# Reading a Helical Binder Against GrpE, One Mutation at a Time

The target is protein GrpE from Candidatus Dojkabacteria bacterium; GrpE proteins help Hsp70 chaperones exchange their nucleotide. Everything here, structures and outcomes alike, is computed, and nothing has been measured.

Target sequence: MGDLKKKKQNIGVQQNDEKYEEMKKQIEELALSIHKVEDEKMVIQNQLVKALADYQNLQADMEKRQKVRFFQMKKSLCEEFMSVLDAMKLSLESEKTLKLDSKEKAWFEGVENIFAEFEKVLGGIGLEIYLPKKGDVFDSTIHDALATVEGGKAGEIMEVIQPGYRLDGTVIRDAKVLVSK

Starting design: MEEIKRYLAEMARKSKSPRDAKLYRLLYEYFEEAEGDPEMEEVAVKLFPAAIFLIPLRRARDRRRDR

How does the starting design sit? It is a minibinder of 67 residues, and its second and third helices are modelled against helices of the target. On the binder's second helix, Leu23, Leu26, Leu27 and Tyr30 cover a largely greasy strip that includes the target's Phe70, Met73, Leu77 and Phe81. On the third, Val43, Lys46, Leu47, Ala50 and Leu54 face the target's Phe81, Phe118, Val121, Gly124 and Ile125. One charge stands out: the target's Glu80, which pairs with the binder's Lys22 and Arg58.

Each variant below is compared with the parent sequence, meaning the best design so far. At first, that is the starting design.

## Lysine for Arg58, leucine for Arg61

What if lysine goes in place of Arg58 and leucine in place of Arg61, both late in the third helix? This variant is predicted to bind more weakly. Arg58 holds the target's Glu80 by a salt bridge and a hydrogen bond to its backbone, and it also lies against Val84. Lys58 keeps Val84 and reaches Met88, but both links to Glu80 are gone. Leu61 trades Ser83 and Ala87 for Met88 and Trp107. The lost charge pairing probably costs more than the new greasy contacts return, though the two mutations are not separated.

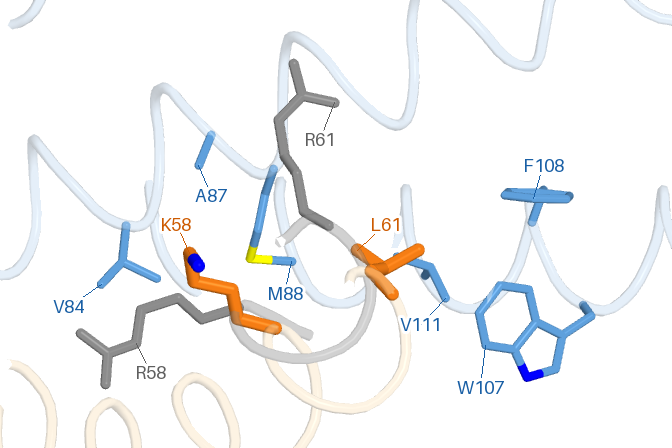
Lysine in place of Arg58 and leucine in place of Arg61, near the target's Val84, Ala87, Met88 and Trp107, with the old side chains gray, the new ones orange and the target's residues blue. Throughout, dashed lines are the polar contacts of just the one model drawn; the discussion ignores those that don't recur across predictions.

## Threonine for Ala50, phenylalanine for Leu54, glutamate for Leu57

The parent sequence is still the starting design. Can its third helix accept threonine in place of Ala50, phenylalanine in place of Leu54 and glutamate in place of Leu57? Together they are predicted to be severely damaging. In the parent sequence, Ala50 rests on the target's Phe118, Leu54 fits against Phe81 and Phe118, and Leu57 just grazes Val84. The variant's placement is too uncertain for its contacts to be read. A charged glutamate suits a greasy neighborhood poorly, which may contribute, but any of the three could be responsible.

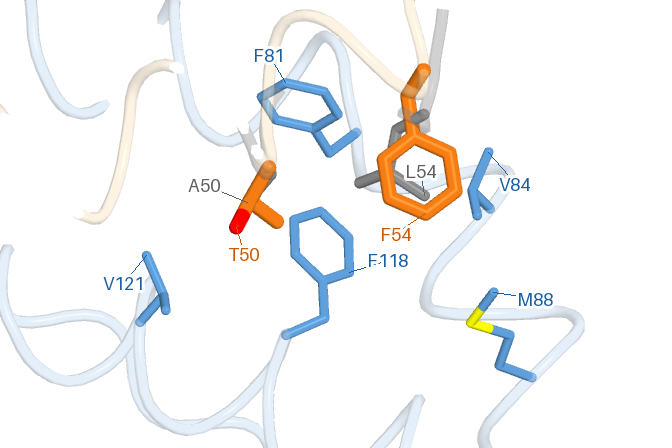
Phenylalanine in place of Leu54 and threonine in place of Ala50, near the target's Phe81, Val84, Phe118 and Val121.

## Isoleucine for Glu29, leucine for Val43, leucine for Arg65

Would more greasy surface help? Here isoleucine replaces Glu29 on the second helix, while leucine replaces both Val43 and Arg65 on the third. Predicted affinity is far lower. Ile29 still meets the target's Met73, just as Glu29 does. Leu43 keeps Gly124 but loses Ile125, and Leu65 gives up a faint touch on Ser83. These are small changes beside so large a predicted loss, so the contacts don't fully explain it.

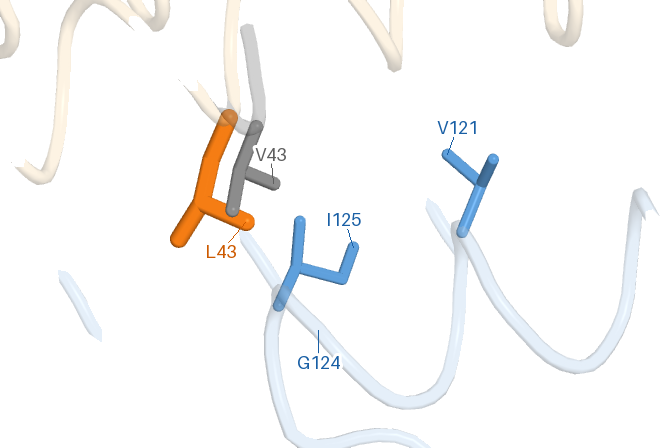
Leucine in place of Val43, near the target's Val121, Gly124 and Ile125.

## Phenylalanine for Leu23, leucine for Glu33, valine for Ala51

What about bulkier side chains at the heart of the contact? Phenylalanine takes the place of Leu23, leucine that of Glu33, and valine that of Ala51. The modelled interface deteriorates drastically. Before the change, Leu23 lies on the target's Glu80 and Phe81, Glu33 on Phe70, and Ala51 on Phe81. Afterward, the model gives no dependable placement from which to read new contacts. Added bulk at Leu23 or Ala51 may crowd the space near Phe81, but this variant cannot say which mutation matters.

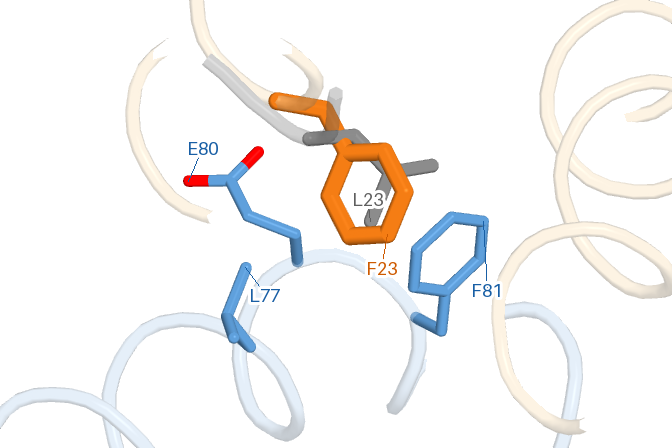
Phenylalanine in place of Leu23, near the target's Leu77, Glu80 and Phe81.

## Methionine for Glu29, asparagine for Arg58, glutamate for Asp62

Does Arg58 need its charge, or is a polar side chain enough? This variant puts asparagine there, with methionine in place of Glu29 and glutamate in place of Asp62. It is predicted to bind more weakly than the parent sequence. Asn58 keeps a hydrogen bond to the backbone of the target's Glu80 and still touches Val84, but being neutral it cannot form the salt bridge. Met29 stays on Met73, while Glu62 drops a faint contact with Ser83. Elsewhere, the binder's Arg19 gains a hydrogen bond to Glu80's backbone and Arg61 reaches Val84. The missing salt bridge is a likely part of the loss, not a proven cause.

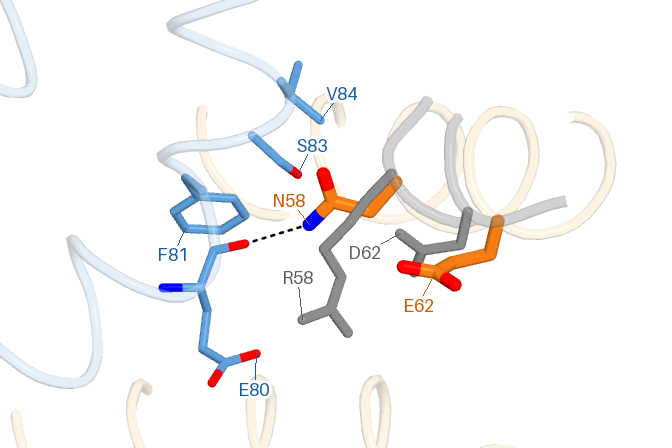
Asparagine in place of Arg58 and glutamate in place of Asp62, near the target's Glu80, Phe81, Ser83 and Val84.

## Phenylalanine for Glu33, glycine for Ala51

Glu33 sits beside the target's Phe70, so would an aromatic ring serve better there? Phenylalanine goes in at that position, and glycine in place of Ala51. As a pair, they are predicted to be highly damaging. The parent sequence has Glu33 against Phe70 and Ala51 against Phe81, but the variant's own pose is too unsure to show what replaces those contacts. Glycine tends to loosen helices, which may matter here. The result does not tell us whether Phe33 is at fault.

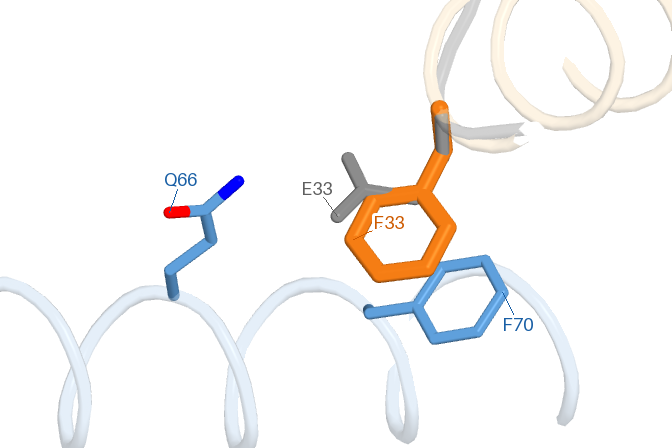
Phenylalanine in place of Glu33, with the variant laid onto the earlier design's pose near the target's Gln66 and Phe70.

## Asparagine for Leu23, glutamine for Glu29, lysine for Arg61

Now turn to polarity: can asparagine stand in for Leu23, glutamine for Glu29 and lysine for Arg61? Predicted affinity is much lower. Leu23 normally covers the target's Glu80 and Phe81, Glu29 meets Met73, and Arg61 lies along Ser83 and Ala87. No trustworthy arrangement emerges for the replacements. Polar asparagine is a poor match for Phe81, a plausible contributor, though the three mutations remain entangled.

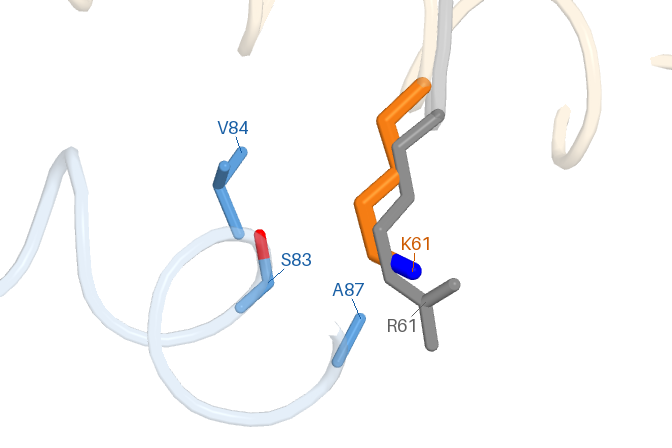
Lysine in place of Arg61, near the target's Ser83, Val84 and Ala87.

## Arginine for Lys22, glutamine for Ile52

What if one positive charge replaces another, with arginine in place of Lys22, and glutamine takes the place of Ile52? The pair is predicted to be advantageous, and this variant becomes the new parent sequence. Arg22, on the second helix, keeps the salt bridge to the target's Glu80, though it no longer lies against that residue more broadly. Position 52 has no steady target contact before or after. Nearby, Ile55 gains Phe81 and Arg61 gains Val84, while Leu26 loses Ser76. Arginine's larger charged group may suit Glu80 better, but the gain belongs to the pair.

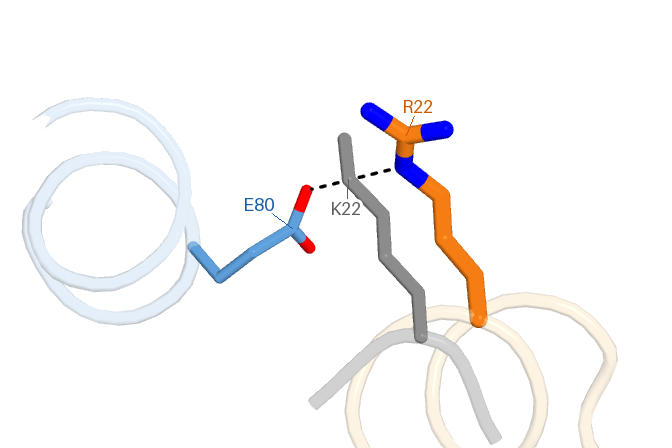
Arginine in place of Lys22, near the target's Glu80.

## Serine for Met40, phenylalanine for Leu47

With Arg22 and Gln52 now in the parent sequence, can the third helix carry a larger ring? Phenylalanine replaces Leu47, and serine replaces Met40 near that helix's start. The modelled interface deteriorates sharply. Ser40 still touches the target's Phe70, as Met40 does. Phe47 even adds Lys74, Leu77 and Cys78 to the Ile125 contact that Leu47 already has, while Arg61 loses Val84. More contacts, then, do not mean a better prediction. The ring's size may strain the fit, or serine's smaller, polar side chain may cover Phe70 poorly.

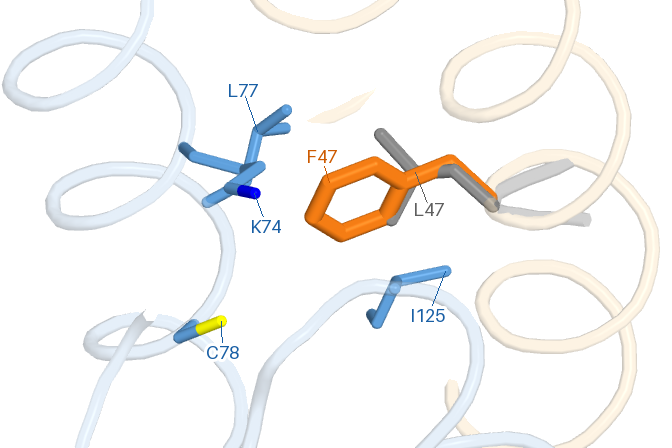
Phenylalanine in place of Leu47, near the target's Lys74, Leu77, Cys78 and Ile125.

## Tyrosine for Leu23, serine for Lys46

Could a ring bearing a hydroxyl work at position 23? Tyrosine goes there, and serine goes in place of Lys46. This variant is predicted to bind far more weakly. In the parent sequence, Leu23 fits against the target's Glu80 and Phe81, and Lys46 against Gly124. The new side chains cannot be placed with any assurance. Tyrosine's bulk is a reasonable suspect, but the loss of Lys46 could also contribute.

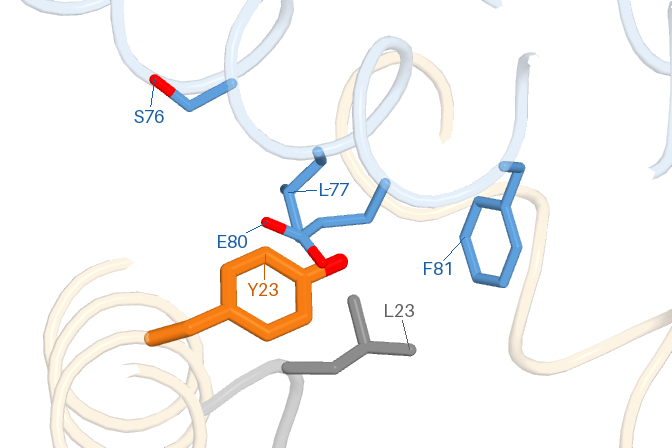
Tyrosine in place of Leu23, with the variant laid onto the earlier design's pose near the target's Ser76, Leu77, Glu80 and Phe81.

## Phenylalanine for Glu33, asparagine for Pro49, isoleucine for Ala50

What does Phe33 do in different company? This time it arrives with asparagine in place of Pro49 and isoleucine in place of Ala50. The modelled interface improves, and the variant becomes the parent sequence. Glu33 has a hydrogen bond to the target's Gln66, a salt bridge with Arg69, and contacts with Phe70 and Met73. Phe33 gives up the polar links yet lies against all four residues. Ile50 extends Ala50's contact with Phe118 to Val121 and Leu122; position 49 touches nothing steadily. Greater greasy coverage probably helps, though credit cannot be divided among the three.

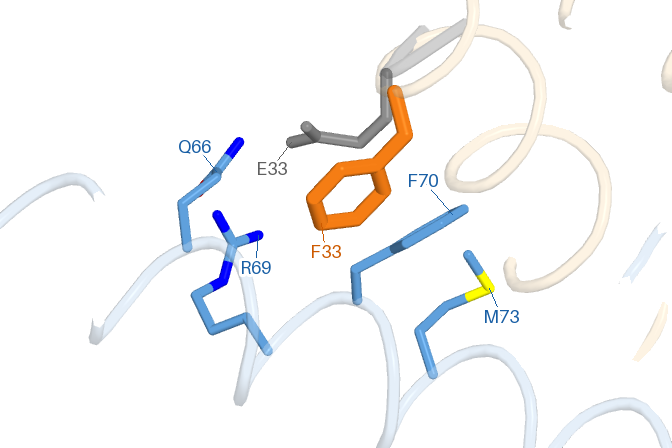
Phenylalanine in place of Glu33, with the old binder laid onto the new pose near the target's Gln66, Arg69, Phe70 and Met73.

## Leucine for Tyr30, leucine for Ile50

The parent sequence now carries Phe33, Asn49 and Ile50. Is any greasy side chain good enough at its neighboring contacts? Leucine replaces both Tyr30 and Ile50. The combination is predicted to be harmful. Tyr30 spans the target's Phe70, Met73, Lys74 and Ile125, whereas Leu30 holds only Met73 and adds Leu77. Leu50 keeps Phe118 and Val121 but loses Leu122. Leu47 picks up new neighbors, while Leu23, Met40 and Leu54 each lose one. The smaller reach of leucine at position 30 is a likely factor, though not an isolated one.

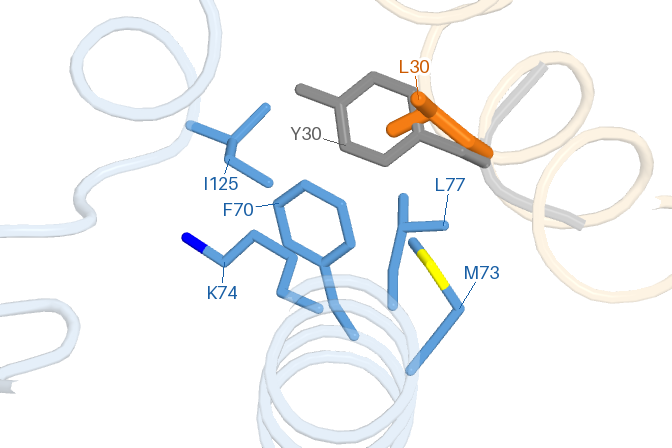
Leucine in place of Tyr30, near the target's Phe70, Met73, Lys74, Leu77 and Ile125.

## Glutamate for Lys46, valine for Phe53, glutamine for Arg67

What happens if a charge is reversed, with glutamate in place of Lys46, while valine replaces Phe53 and glutamine replaces Arg67? Predicted affinity is essentially unchanged, and the parent sequence stays. Glu46 still meets the target's Val121, and Val53 still meets Phe118. Position 67, in the tail, has no steady contact either way. Since the main contacts survive, a level result seems reasonable.

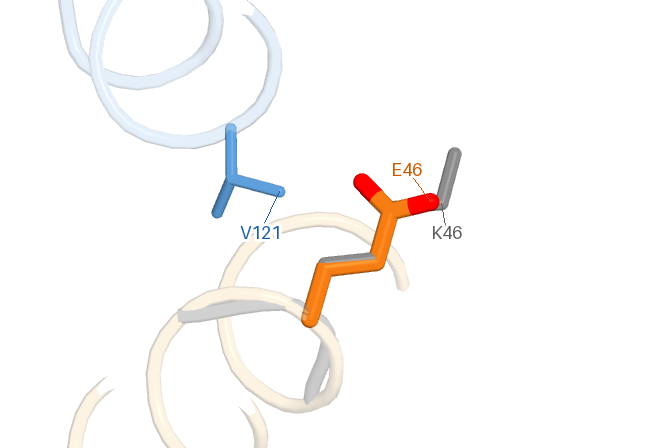
Glutamate in place of Lys46, near the target's Val121.

## Glutamate for Lys46, valine for Phe53

And if Arg67 is left alone, with only glutamate in place of Lys46 and valine in place of Phe53? The pair is predicted to be tolerated, again with no clear change. The contacts with the target's Val121 and Phe118 persist, and Leu47 gains Leu77. Set beside the previous variant, this suggests that glutamine at position 67 makes little difference, as its lack of steady contact would imply.

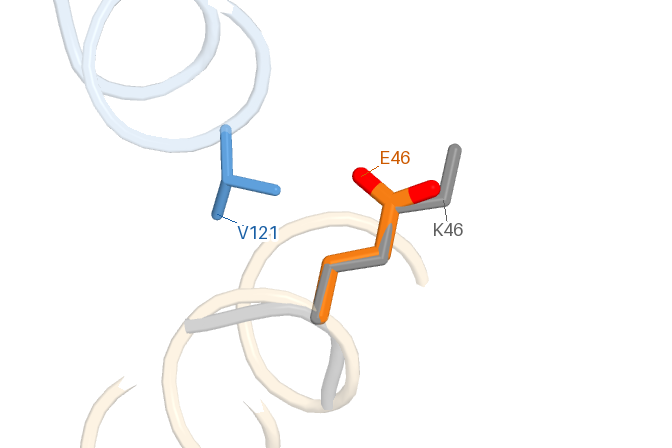
Glutamate in place of Lys46, near the target's Val121, without the change at Arg67.

## Phenylalanine for Leu47, tyrosine for Leu54

Does the altered parent sequence make room for Phe47? Here it comes with tyrosine in place of Leu54. The two are predicted to be severely damaging. Phe47 gains firm contacts with the target's Lys74, Leu77, Cys78, Phe81 and Ile125, where Leu47 only grazes its neighbors. Tyr54 keeps Phe81, adds Val84 and a hydrogen bond to Glu80's backbone, but loses Phe118. Two larger rings may disturb the fit between helices, a cost that a tally of contacts would not reveal.

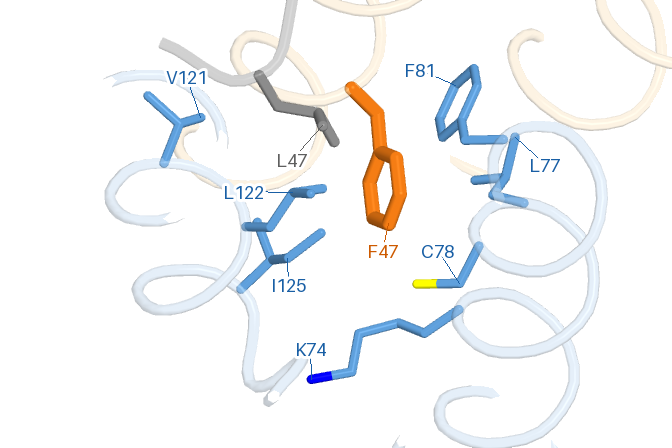
Phenylalanine in place of Leu47, near the target's Lys74, Leu77, Cys78, Phe81, Val121, Leu122 and Ile125.

## Threonine for Ser15, glycine for Ala51, methionine for Leu57

Is Gly51 acceptable in this setting? It appears with threonine in place of Ser15 and methionine in place of Leu57. The trio is predicted to be harmless, neither better nor worse to any clear degree. Thr15 lies in a loop away from the target, and Gly51 grazes Phe81 much as Ala51 does. Met57 keeps Val84 and adds Phe118. Elsewhere, Arg19 loses its salt bridge with Glu80, while Leu47 gains contacts. Methionine is also greasy, which may be why position 57 accepts it.

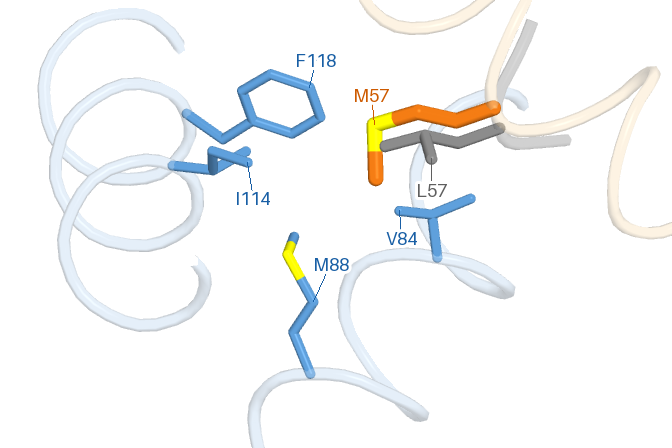
Methionine in place of Leu57, near the target's Val84, Met88, Ile114 and Phe118.

## Valine for Leu26, aspartate for Glu29

Finally, can the second helix be trimmed, with valine in place of Leu26 and aspartate in place of Glu29? This variant is predicted to bind far more weakly. Leu26 covers the target's Ser76 and Leu77, and Glu29 rests on Met73. With the shorter side chains, the model settles on no reliable pose. Reduced reach may be the problem, but neither mutation is tested alone.

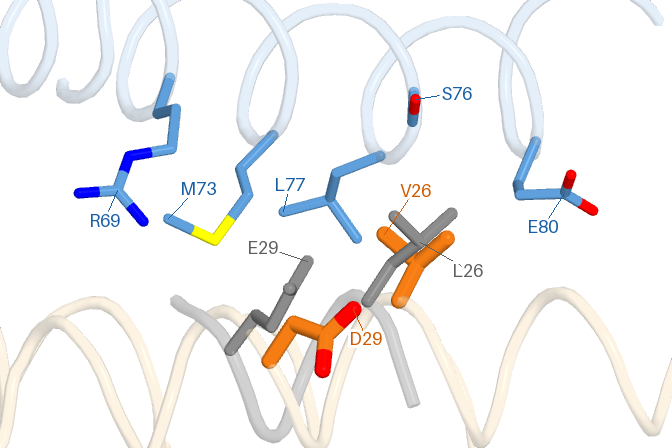
Valine in place of Leu26 and aspartate in place of Glu29, near the target's Arg69, Met73, Ser76, Leu77 and Glu80.

## The design that remains

The best design is therefore the one with Arg22, Phe33, Asn49, Ile50 and Gln52. It is predicted to bind far more tightly than the starting design, in a confidently modelled pose.

Final design: MEEIKRYLAEMARKSKSPRDARLYRLLYEYFEFAEGDPEMEEVAVKLFNIAQFLIPLRRARDRRRDR

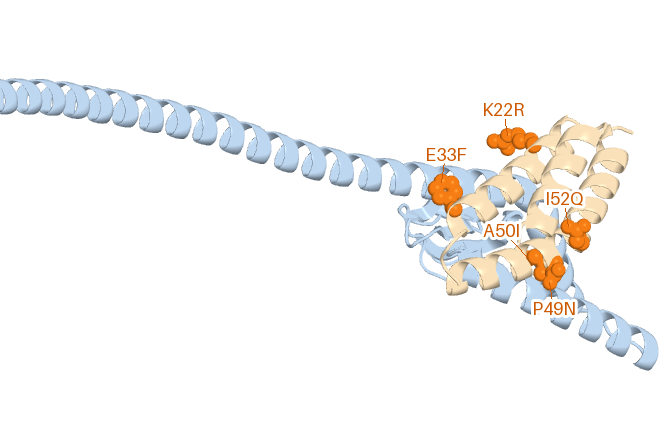
The whole final complex, with the target pale blue, the binder pale orange and the side chains that differ from the start shown as orange spheres.

## What this target wants from a binder

The predictions favor positive charge around the target's Glu80. In the final model, the binder's Arg19, Arg22 and Arg58 all pair with it. Both replacements of Arg58 lose that salt bridge and come with weaker predicted binding, so arginine looks worth keeping there.

Along the second helix, they favor leucine at positions 23 and 26, tyrosine at 30 and, in the right company, phenylalanine at 33. Along the third, they favor leucine at 47 and 54 and isoleucine at 50, facing the greasy patch around Phe81, Phe118 and Val121. Position 57 accepts leucine or methionine, and position 46 appears indifferent to the sign of its charge.

What is best avoided? Rings at 23, 47 or 54, polar asparagine at 23, and changes to Glu29 all appear only in variants predicted to do worse, though always alongside other mutations. Gly51 fails in one setting and is harmless in another, so context matters. Above all, extra contacts are no guarantee: the predictions favor side chains that fit the surface over those that merely touch more of it.